Designing a 65-residue minibinder against a TF-B3 domain protein from Salix

The target is a TF-B3 domain-containing protein from Salix, the willow genus; B3 domains are best known as plant DNA-binding domains. Structures and outcomes alike are computed, not measured: the effect of each mutation comes from comparing how a structure prediction model scores the interfaces. Whether any of these designs binds in reality is unknown.

Target sequence: MEVLMEKILSRTDIERRLAFPTSSRRAFSMLEGETAVYFEATDTIEKKWNFRLSRRSVITGDWLQFVREKGLKVGDKMFMWREEGATGVRYSVRAERQIFRVWVNVQ
Starting design: MSLFDRVEEMVKEGPSEELDEVFGRLLMAGPYALIRMMEELKRRLDDPEQRRYLEELIQAVREVI

Backbone model:
């Protein structure tokens, strides 16, 4: 299991695109001439999301749809990780919100 | 004295760190059970400020489940 991202969502993340850590972006190989790579991530209710990761380390694709469907807000915490599975690498995403000083899963 | 009675007394005393800690533990144990408790408390309490406090908390919990 490798954590790719753990961050508090900013206004720009909610409104336009998800800024992705440059160190984690380097974990994705891009061929010469490619400006982005797509990957499928699975959420906590097993829904699949197609994210686009650019060479400039931003996530788009289904991102704003994910924000809208989950009702994500500025200040929510976003997690992304990957795991080696039977059929290859699997990407997972999860969001949390702080309520009563406790971080809880946003499903 | 039951947990429900203790929570009701704390709500009547007003928001506090102690009450937040109790609600946080209850949320981790079972968010639906917490919602049912807060709805019952709201039904029992007549003070508009206490009822509004509970309404806001119920909504916050529902948004994450």
């Amino acid at each position: 299991m490798e954590v790719l991202m753990e961050k508090i969502l900013s206004r720009t993340d909610i409104e336009r695109r998800l800024a992705f850590p440059t160190s984690s972006r380097r974990a994705f190989s891009m061929l010469e001439g490619e400006t982005a790579v797509y990957f499928e991530a699975t959420d906590t209710i097993e829904k699949k999301w197609n994210f686009r990761l650019s060479r400039r380390s931003v996530i788009t694709g289904d991102w704003l749809q994910f924000v809208r469907e989950k009702g994500l807000k500025v200040g929510d915490k976003m997690f992304m990780w990957r795991e080696e599975g039977a059929t290859g690498v699997r990407y997972s995403v999860r969001a949390e919100r702080q309520i009563f000083r406790v971080w809880v899963n946003v499903q | 004295m039951s947990l429900f009675d203790r929570v009701e007394e704390m709500v009547k005393e007003g928001p506090s760190e102690e009450l937040d800690e109790v609600f946080g533990r209850l949320l981790m144990a079972g968010p639906y059970a917490l919602i049912r408790m807060m709805e019952e408390l709201k039904r029992r309490l007549d003070d508009p400020e206490q009822r509004r406090y509970l309404e806001e908390l119920i909504q916050a919990v529902r948004e994450v489940i």

The starting design is a small helical protein that meets the target mainly through helices 2 and 4. Phe23 and Leu27 on helix 2, with Leu57, Val61 and Val64 on helix 4, form a nonpolar face. It covers the target's Phe100, which sits in a loop, and the strand residues Ile99 and Val104. Acidic side chains lie around this face: the binder's Glu17 pairs with the target's Arg101, and its Glu63 with the target's Lys73 and Arg97. Each trial below changes the current lead, which at first is this design.

Trial 1. The mutation is leucine 57 to isoleucine, on helix 4. Predicted affinity is about level, and the current lead stays as it was. Both side chains pack against the target's Phe100, a likely reason for the small effect, since they are similar in size and equally nonpolar. Around them, Val64 gains a backbone hydrogen bond with the target's Gln107, while Leu27 and Val61 lose their packing on Phe100.

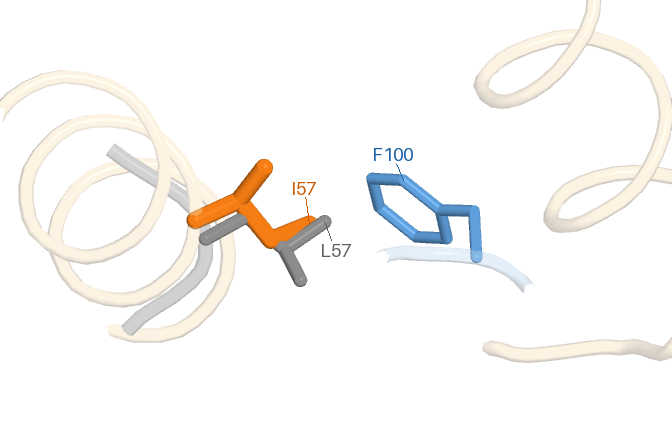
Leucine 57 to isoleucine, with the original side chain in gray, the new one in orange and the target's Phe100 in blue. The close-ups each come from a single predicted structure, whose polar contacts are dashed; a bond that most other predictions lack is treated as absent in the text.

Trial 2. Here the mutation is phenylalanine 23 to tyrosine, on helix 2. The variant is inferior by the score and is not kept. Phe23 packs on the target's Phe100, ring against nonpolar ring. The model does not place the tyrosine version reliably, so its new contacts cannot be read. Tyrosine keeps the aromatic ring but adds a polar hydroxyl, which may suit this nonpolar contact less well.

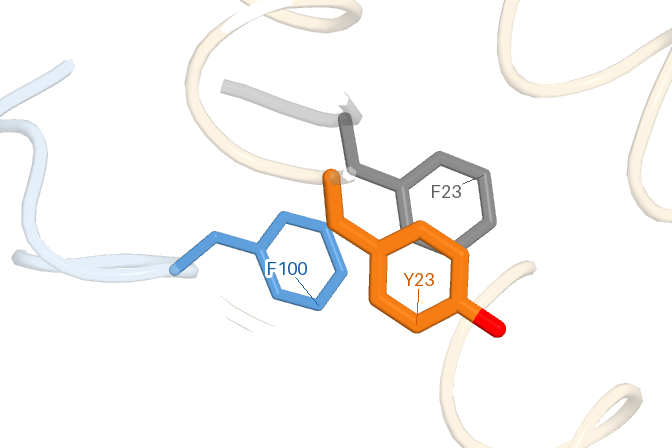
Phenylalanine 23 to tyrosine, near the target's Phe100.

Trial 3. Glutamate 63, on helix 4, is mutated to tryptophan. The change is computed to be unfavorable, so glutamate remains. In the current lead, Glu63 forms salt bridges with the target's Lys73 and Arg97. Tryptophan is large and uncharged, so it cannot replace those pairings, which probably contributes to the loss. The model settles on no dependable position for it.

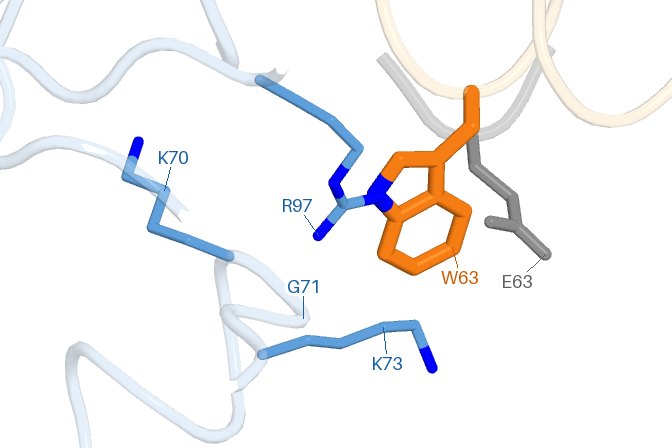
Glutamate 63 to tryptophan, with the target's Lys70, Gly71, Lys73 and Arg97.

Trial 4. Two mutations come together: aspartate 20 to glutamate on helix 2, and glutamate 63 to aspartate on helix 4. The pair is predicted to bind more tightly, and both are carried forward. Asp20 had only grazed the target's Phe100; Glu20 forms a salt bridge with Arg101. At 63, the salt bridges to Lys73 and Arg97 give way to a marginal contact with Arg97. The longer acid at 20 plausibly helps by reaching a positive charge, but the two effects are not separated.

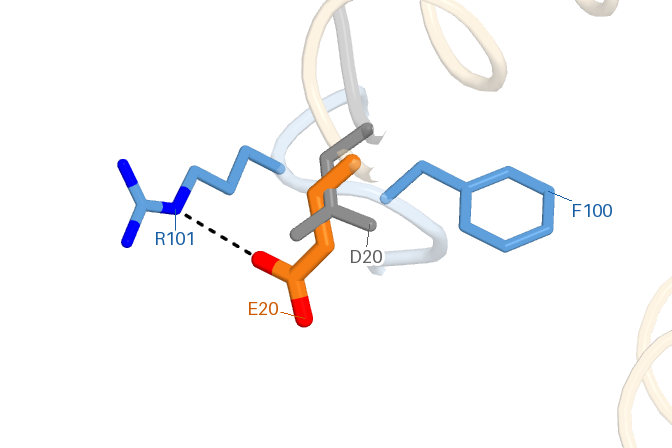
Aspartate 20 to glutamate, beside the target's Phe100 and Arg101.

Trial 5. Glutamate 55 to glutamine and alanine 60 to leucine, both on helix 4, are tried as a pair. Predicted affinity rises, and both join the current lead. Neither site explains this directly: residue 55 has no steady target contact before or after, and residue 60 only skims the target's Ile99 in either form. The visible gains are elsewhere. Glu20 now packs on Phe100 and Arg101, and Val64 makes a backbone hydrogen bond with Gln107. Which mutation matters more remains open.

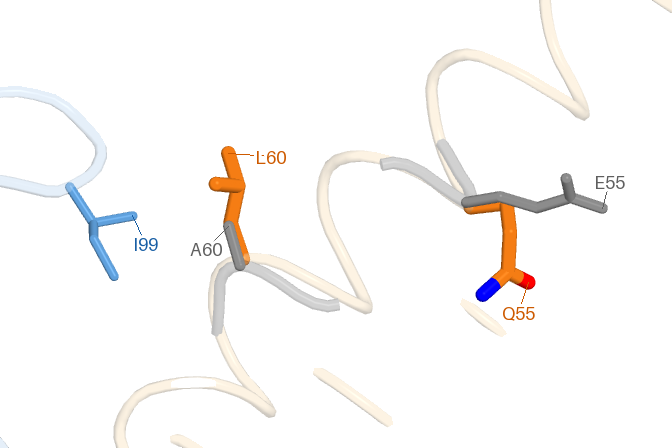
Alanine 60 to leucine and glutamate 55 to glutamine, with the target's Ile99.

Trial 6. The mutation is leucine 57 to threonine, on helix 4. This version is predicted to bind more weakly, and leucine stays. Threonine still packs on the target's Phe100, but Glu20 on helix 2 no longer does. Threonine is smaller and more polar than leucine, so it may simply offer this nonpolar neighbor less.

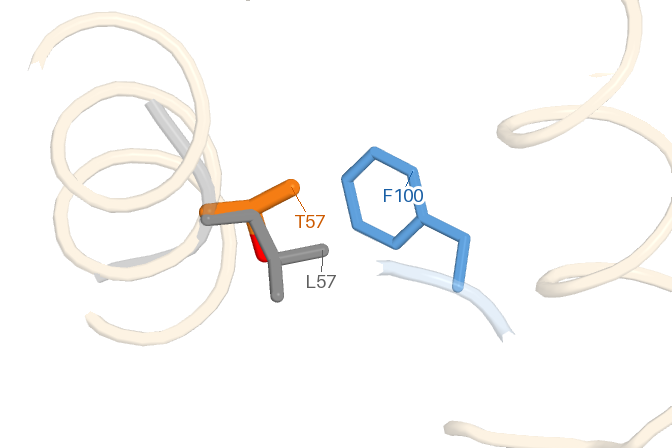
Leucine 57 to threonine, against the target's Phe100.

Trial 7. Phenylalanine 23 to threonine on helix 2 is combined with leucine 60 to lysine on helix 4. By the score the double mutant is inferior, and neither change is kept. Both new side chains do pack on the target's Phe100, yet Glu20 loses its contact there and Val64 its packing on Ile99. Replacing two nonpolar side chains with polar ones probably weakens the nonpolar face, though the share of each is unknown.

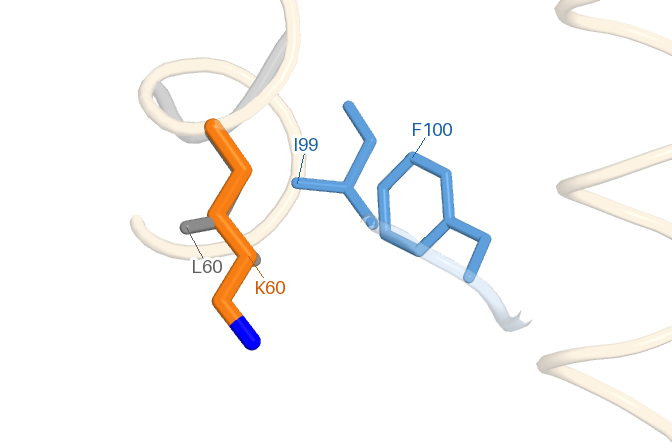
Leucine 60 to lysine, with the target's Ile99 and Phe100.

Trial 8. Glutamate 20, on helix 2, is mutated to aspartate. Predicted affinity falls, and the current lead keeps glutamate. Glu20 packs on the target's Phe100 and Arg101 and forms a salt bridge with the latter. Asp20 keeps only the packing on Arg101. The charge is unchanged, so the shorter side chain is the likely cause.

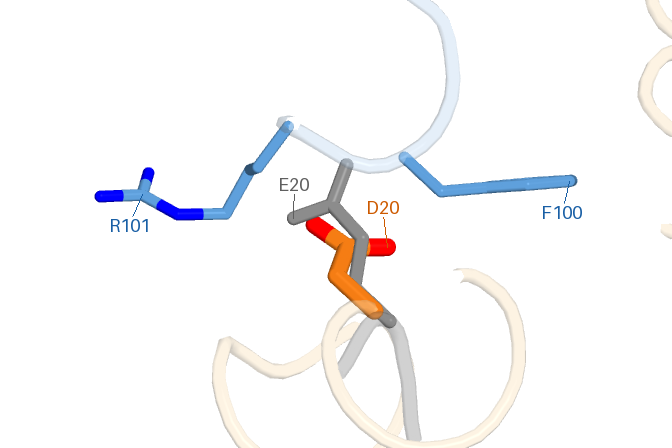
Glutamate 20 to aspartate, with the target's Phe100 and Arg101.

Trial 9. The mutations are phenylalanine 23 to glutamate, on helix 2, and leucine 60 to lysine, on helix 4. Together they are computed to be highly unfavorable, and the current lead is unchanged. The model gives no trustworthy placement for either new side chain. Trial 7 differs only in having threonine at 23 and fares less badly, so glutamate is the poorer choice there. A likely reason is that a negative charge is ill suited to the nonpolar Phe100 of the target.

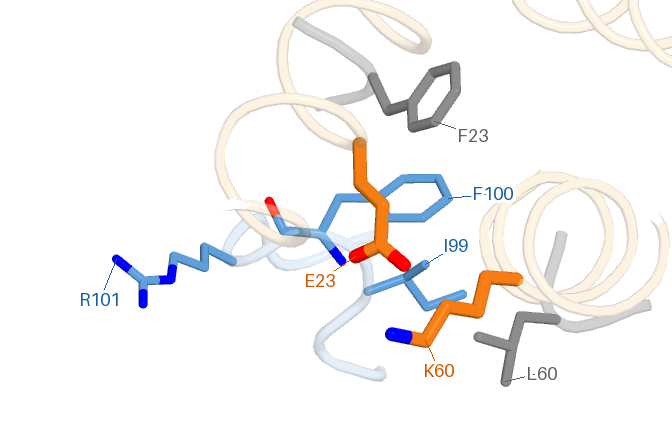
Phenylalanine 23 to glutamate and leucine 60 to lysine, laid onto the earlier design's pose, with the target's Ile99, Phe100 and Arg101.

Trial 10. On helix 4, valine 61 is mutated to glutamate. The variant is predicted to bind far more weakly, so valine stays. Val61 packs on the target's Phe100, and the interface with glutamate cannot be modelled reliably. Putting a charge where a nonpolar side chain meets a nonpolar ring is the probable problem.

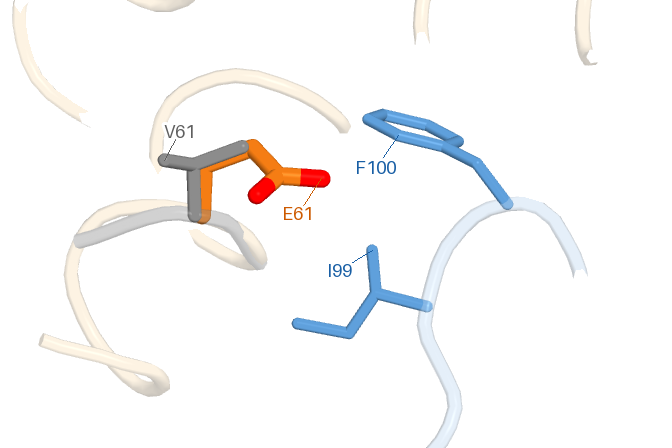
Valine 61 to glutamate, laid onto the earlier design's pose, with the target's Ile99 and Phe100.

Trial 11. Glutamate 20, on helix 2, is mutated to tyrosine. The score barely separates the two, and glutamate is retained. Tyrosine gives up the salt bridge with the target's Arg101 but still packs on both Arg101 and Phe100. Its large aromatic surface may make up for the missing charge.

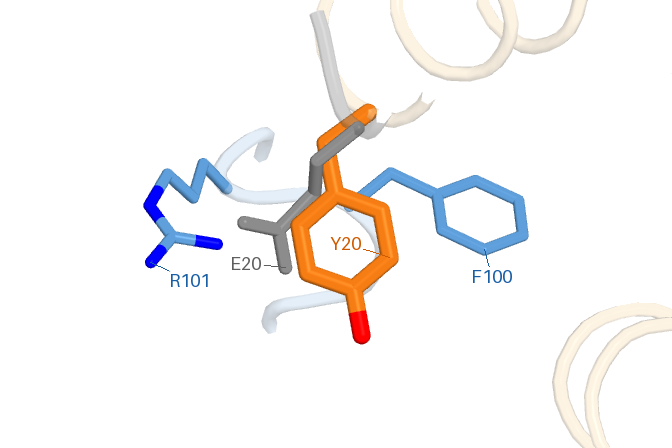
Glutamate 20 to tyrosine, beside the target's Phe100 and Arg101.

Trial 12. Leucine 34 to isoleucine on helix 3 is paired with aspartate 63 to leucine on helix 4. The double mutant is far inferior by the score, and neither mutation is carried forward. In the current lead, both residues make only marginal contacts: Leu34 with the target's Phe100, Asp63 with Arg97. Losing an acid near Arg97 may contribute, but such slight contacts do not explain so large a drop, and the new ones cannot be read with confidence.

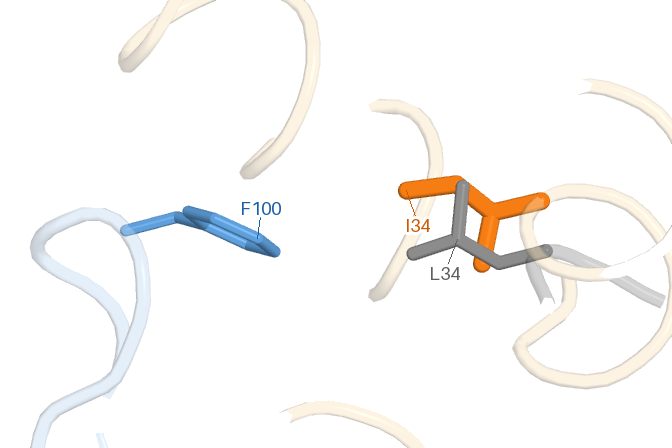
Leucine 34 to isoleucine, near the target's Phe100.

Trial 13. The mutation is glutamate 20 to leucine, on helix 2. Predicted affinity hardly moves, and the current lead keeps its glutamate. The salt bridge with the target's Arg101 disappears, and only a light touch on Phe100 remains. Leucine's nonpolar character may offset the lost charge pairing, but the contacts alone do not show how.

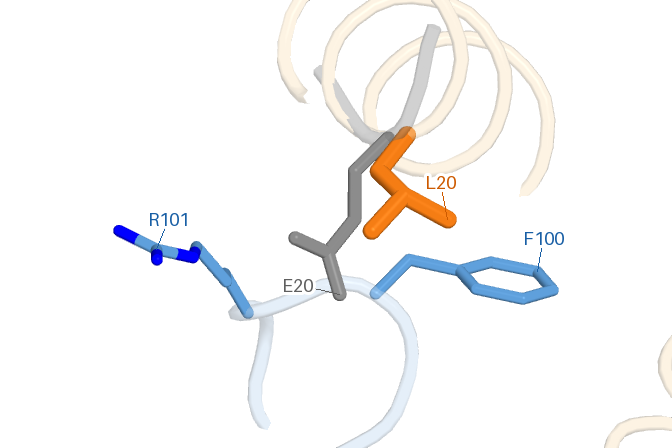
Glutamate 20 to leucine, with the target's Phe100 and Arg101.

Trial 14. Leucine 34, on helix 3, is mutated to tyrosine. The change is computed to be favorable, and tyrosine 34 enters the current lead. Where leucine only grazed the target's Phe100, tyrosine packs on it, probably because its ring is larger. Contacts shift elsewhere too: Leu27 moves from Phe100 to Val102, and Leu60 and Val61 now pack on Ile99. In exchange, Glu17 loses its salt bridge with Arg101, and Glu20 its packing there.

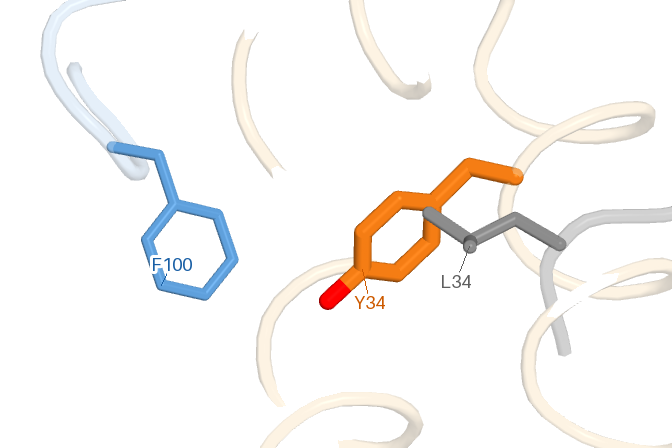
Leucine 34 to tyrosine, against the target's Phe100.

Trial 15. Glutamate 20 to lysine, on helix 2, is joined by isoleucine 65 to alanine, in the loop at the binder's end. Predicted affinity falls steeply, and both original residues stay. Glu20 packs on the target's Phe100 at this stage, while Ile65 only brushes Gln107. Lysine brings a positive charge close to the target's Arg101, a plausible source of repulsion. The smaller alanine may also matter, and the model offers no reliable interface to settle it.

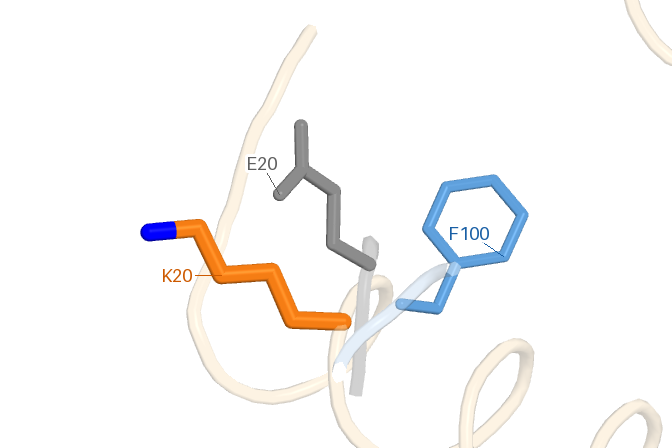
Glutamate 20 to lysine, laid onto the earlier design's pose, with the target's Phe100.

Trial 16. Leucine 57 to threonine, on helix 4, is tried again, now with tyrosine at 34. This time the variant is superior by the score, and threonine 57 is carried forward. Threonine packs on the target's Phe100 as leucine did, while Tyr34 no longer does. The contacts do not explain the gain. The same mutation was unfavorable in trial 6, so its value evidently depends on the rest of the design.

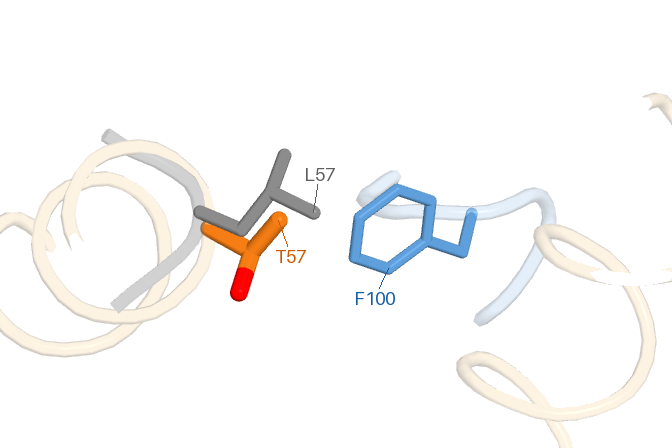
Leucine 57 to threonine, against the target's Phe100.

The overall best is the design from trial 16, computed to be far superior to the starting design. It carries glutamate 20, tyrosine 34, glutamine 55, threonine 57, leucine 60 and aspartate 63.

Final design: MSLFDRVEEMVKEGPSEELEEVFGRLLMAGPYAYIRMMEELKRRLDDPEQRRYLQETIQLVRDVI

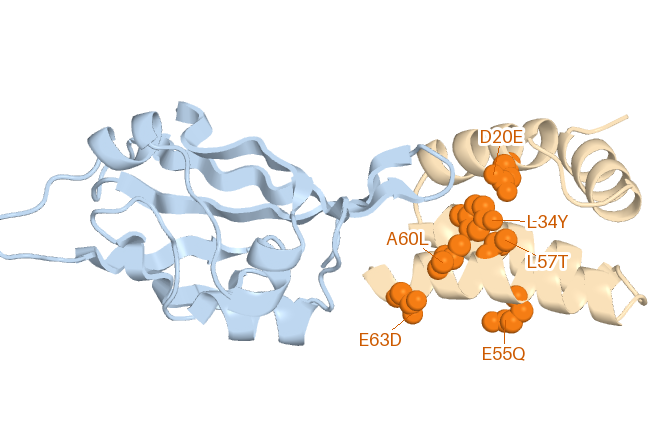
The whole final complex, with the target in pale blue, the binder in pale orange and the side chains that differ from the start as orange spheres.

What this target wants from a binder, as far as the predictions go, is a nonpolar face on helices 2 and 4. In the final model, Phe23, Glu20 and Thr57 pack on the target's Phe100, and Leu60 and Val61 on Ile99. Leu27 covers Ile99, Val102 and Val104, and Met28 adds to the contact with Val102. Val64 spans Arg97, Ile99, Val104 and Val106, and its backbone hydrogen-bonds with Gln107. Leu27, Met28 and Val64 were never mutated, so their importance is inferred from contacts alone.

The predictions favor phenylalanine at 23, where even tyrosine does worse, and a nonpolar residue at 61, where glutamate is very costly. Leucine at 60 is reasonable, though it arrived with another mutation, and lysine there was tested only alongside changes at 23. Position 20 accepts glutamate, tyrosine or leucine almost equally; aspartate is worse, and lysine fared very badly in a pair. At 63 an acid looks sensible near Lys73 and Arg97: tryptophan is worse, and leucine failed in company with another change. Tyrosine at 34 is favored, and threonine at 57 is worth choosing only with that tyrosine in place. Above all, the predictions advise against placing charge opposite Phe100 and Ile99, and in favor of retesting a rejected mutation once its surroundings have changed.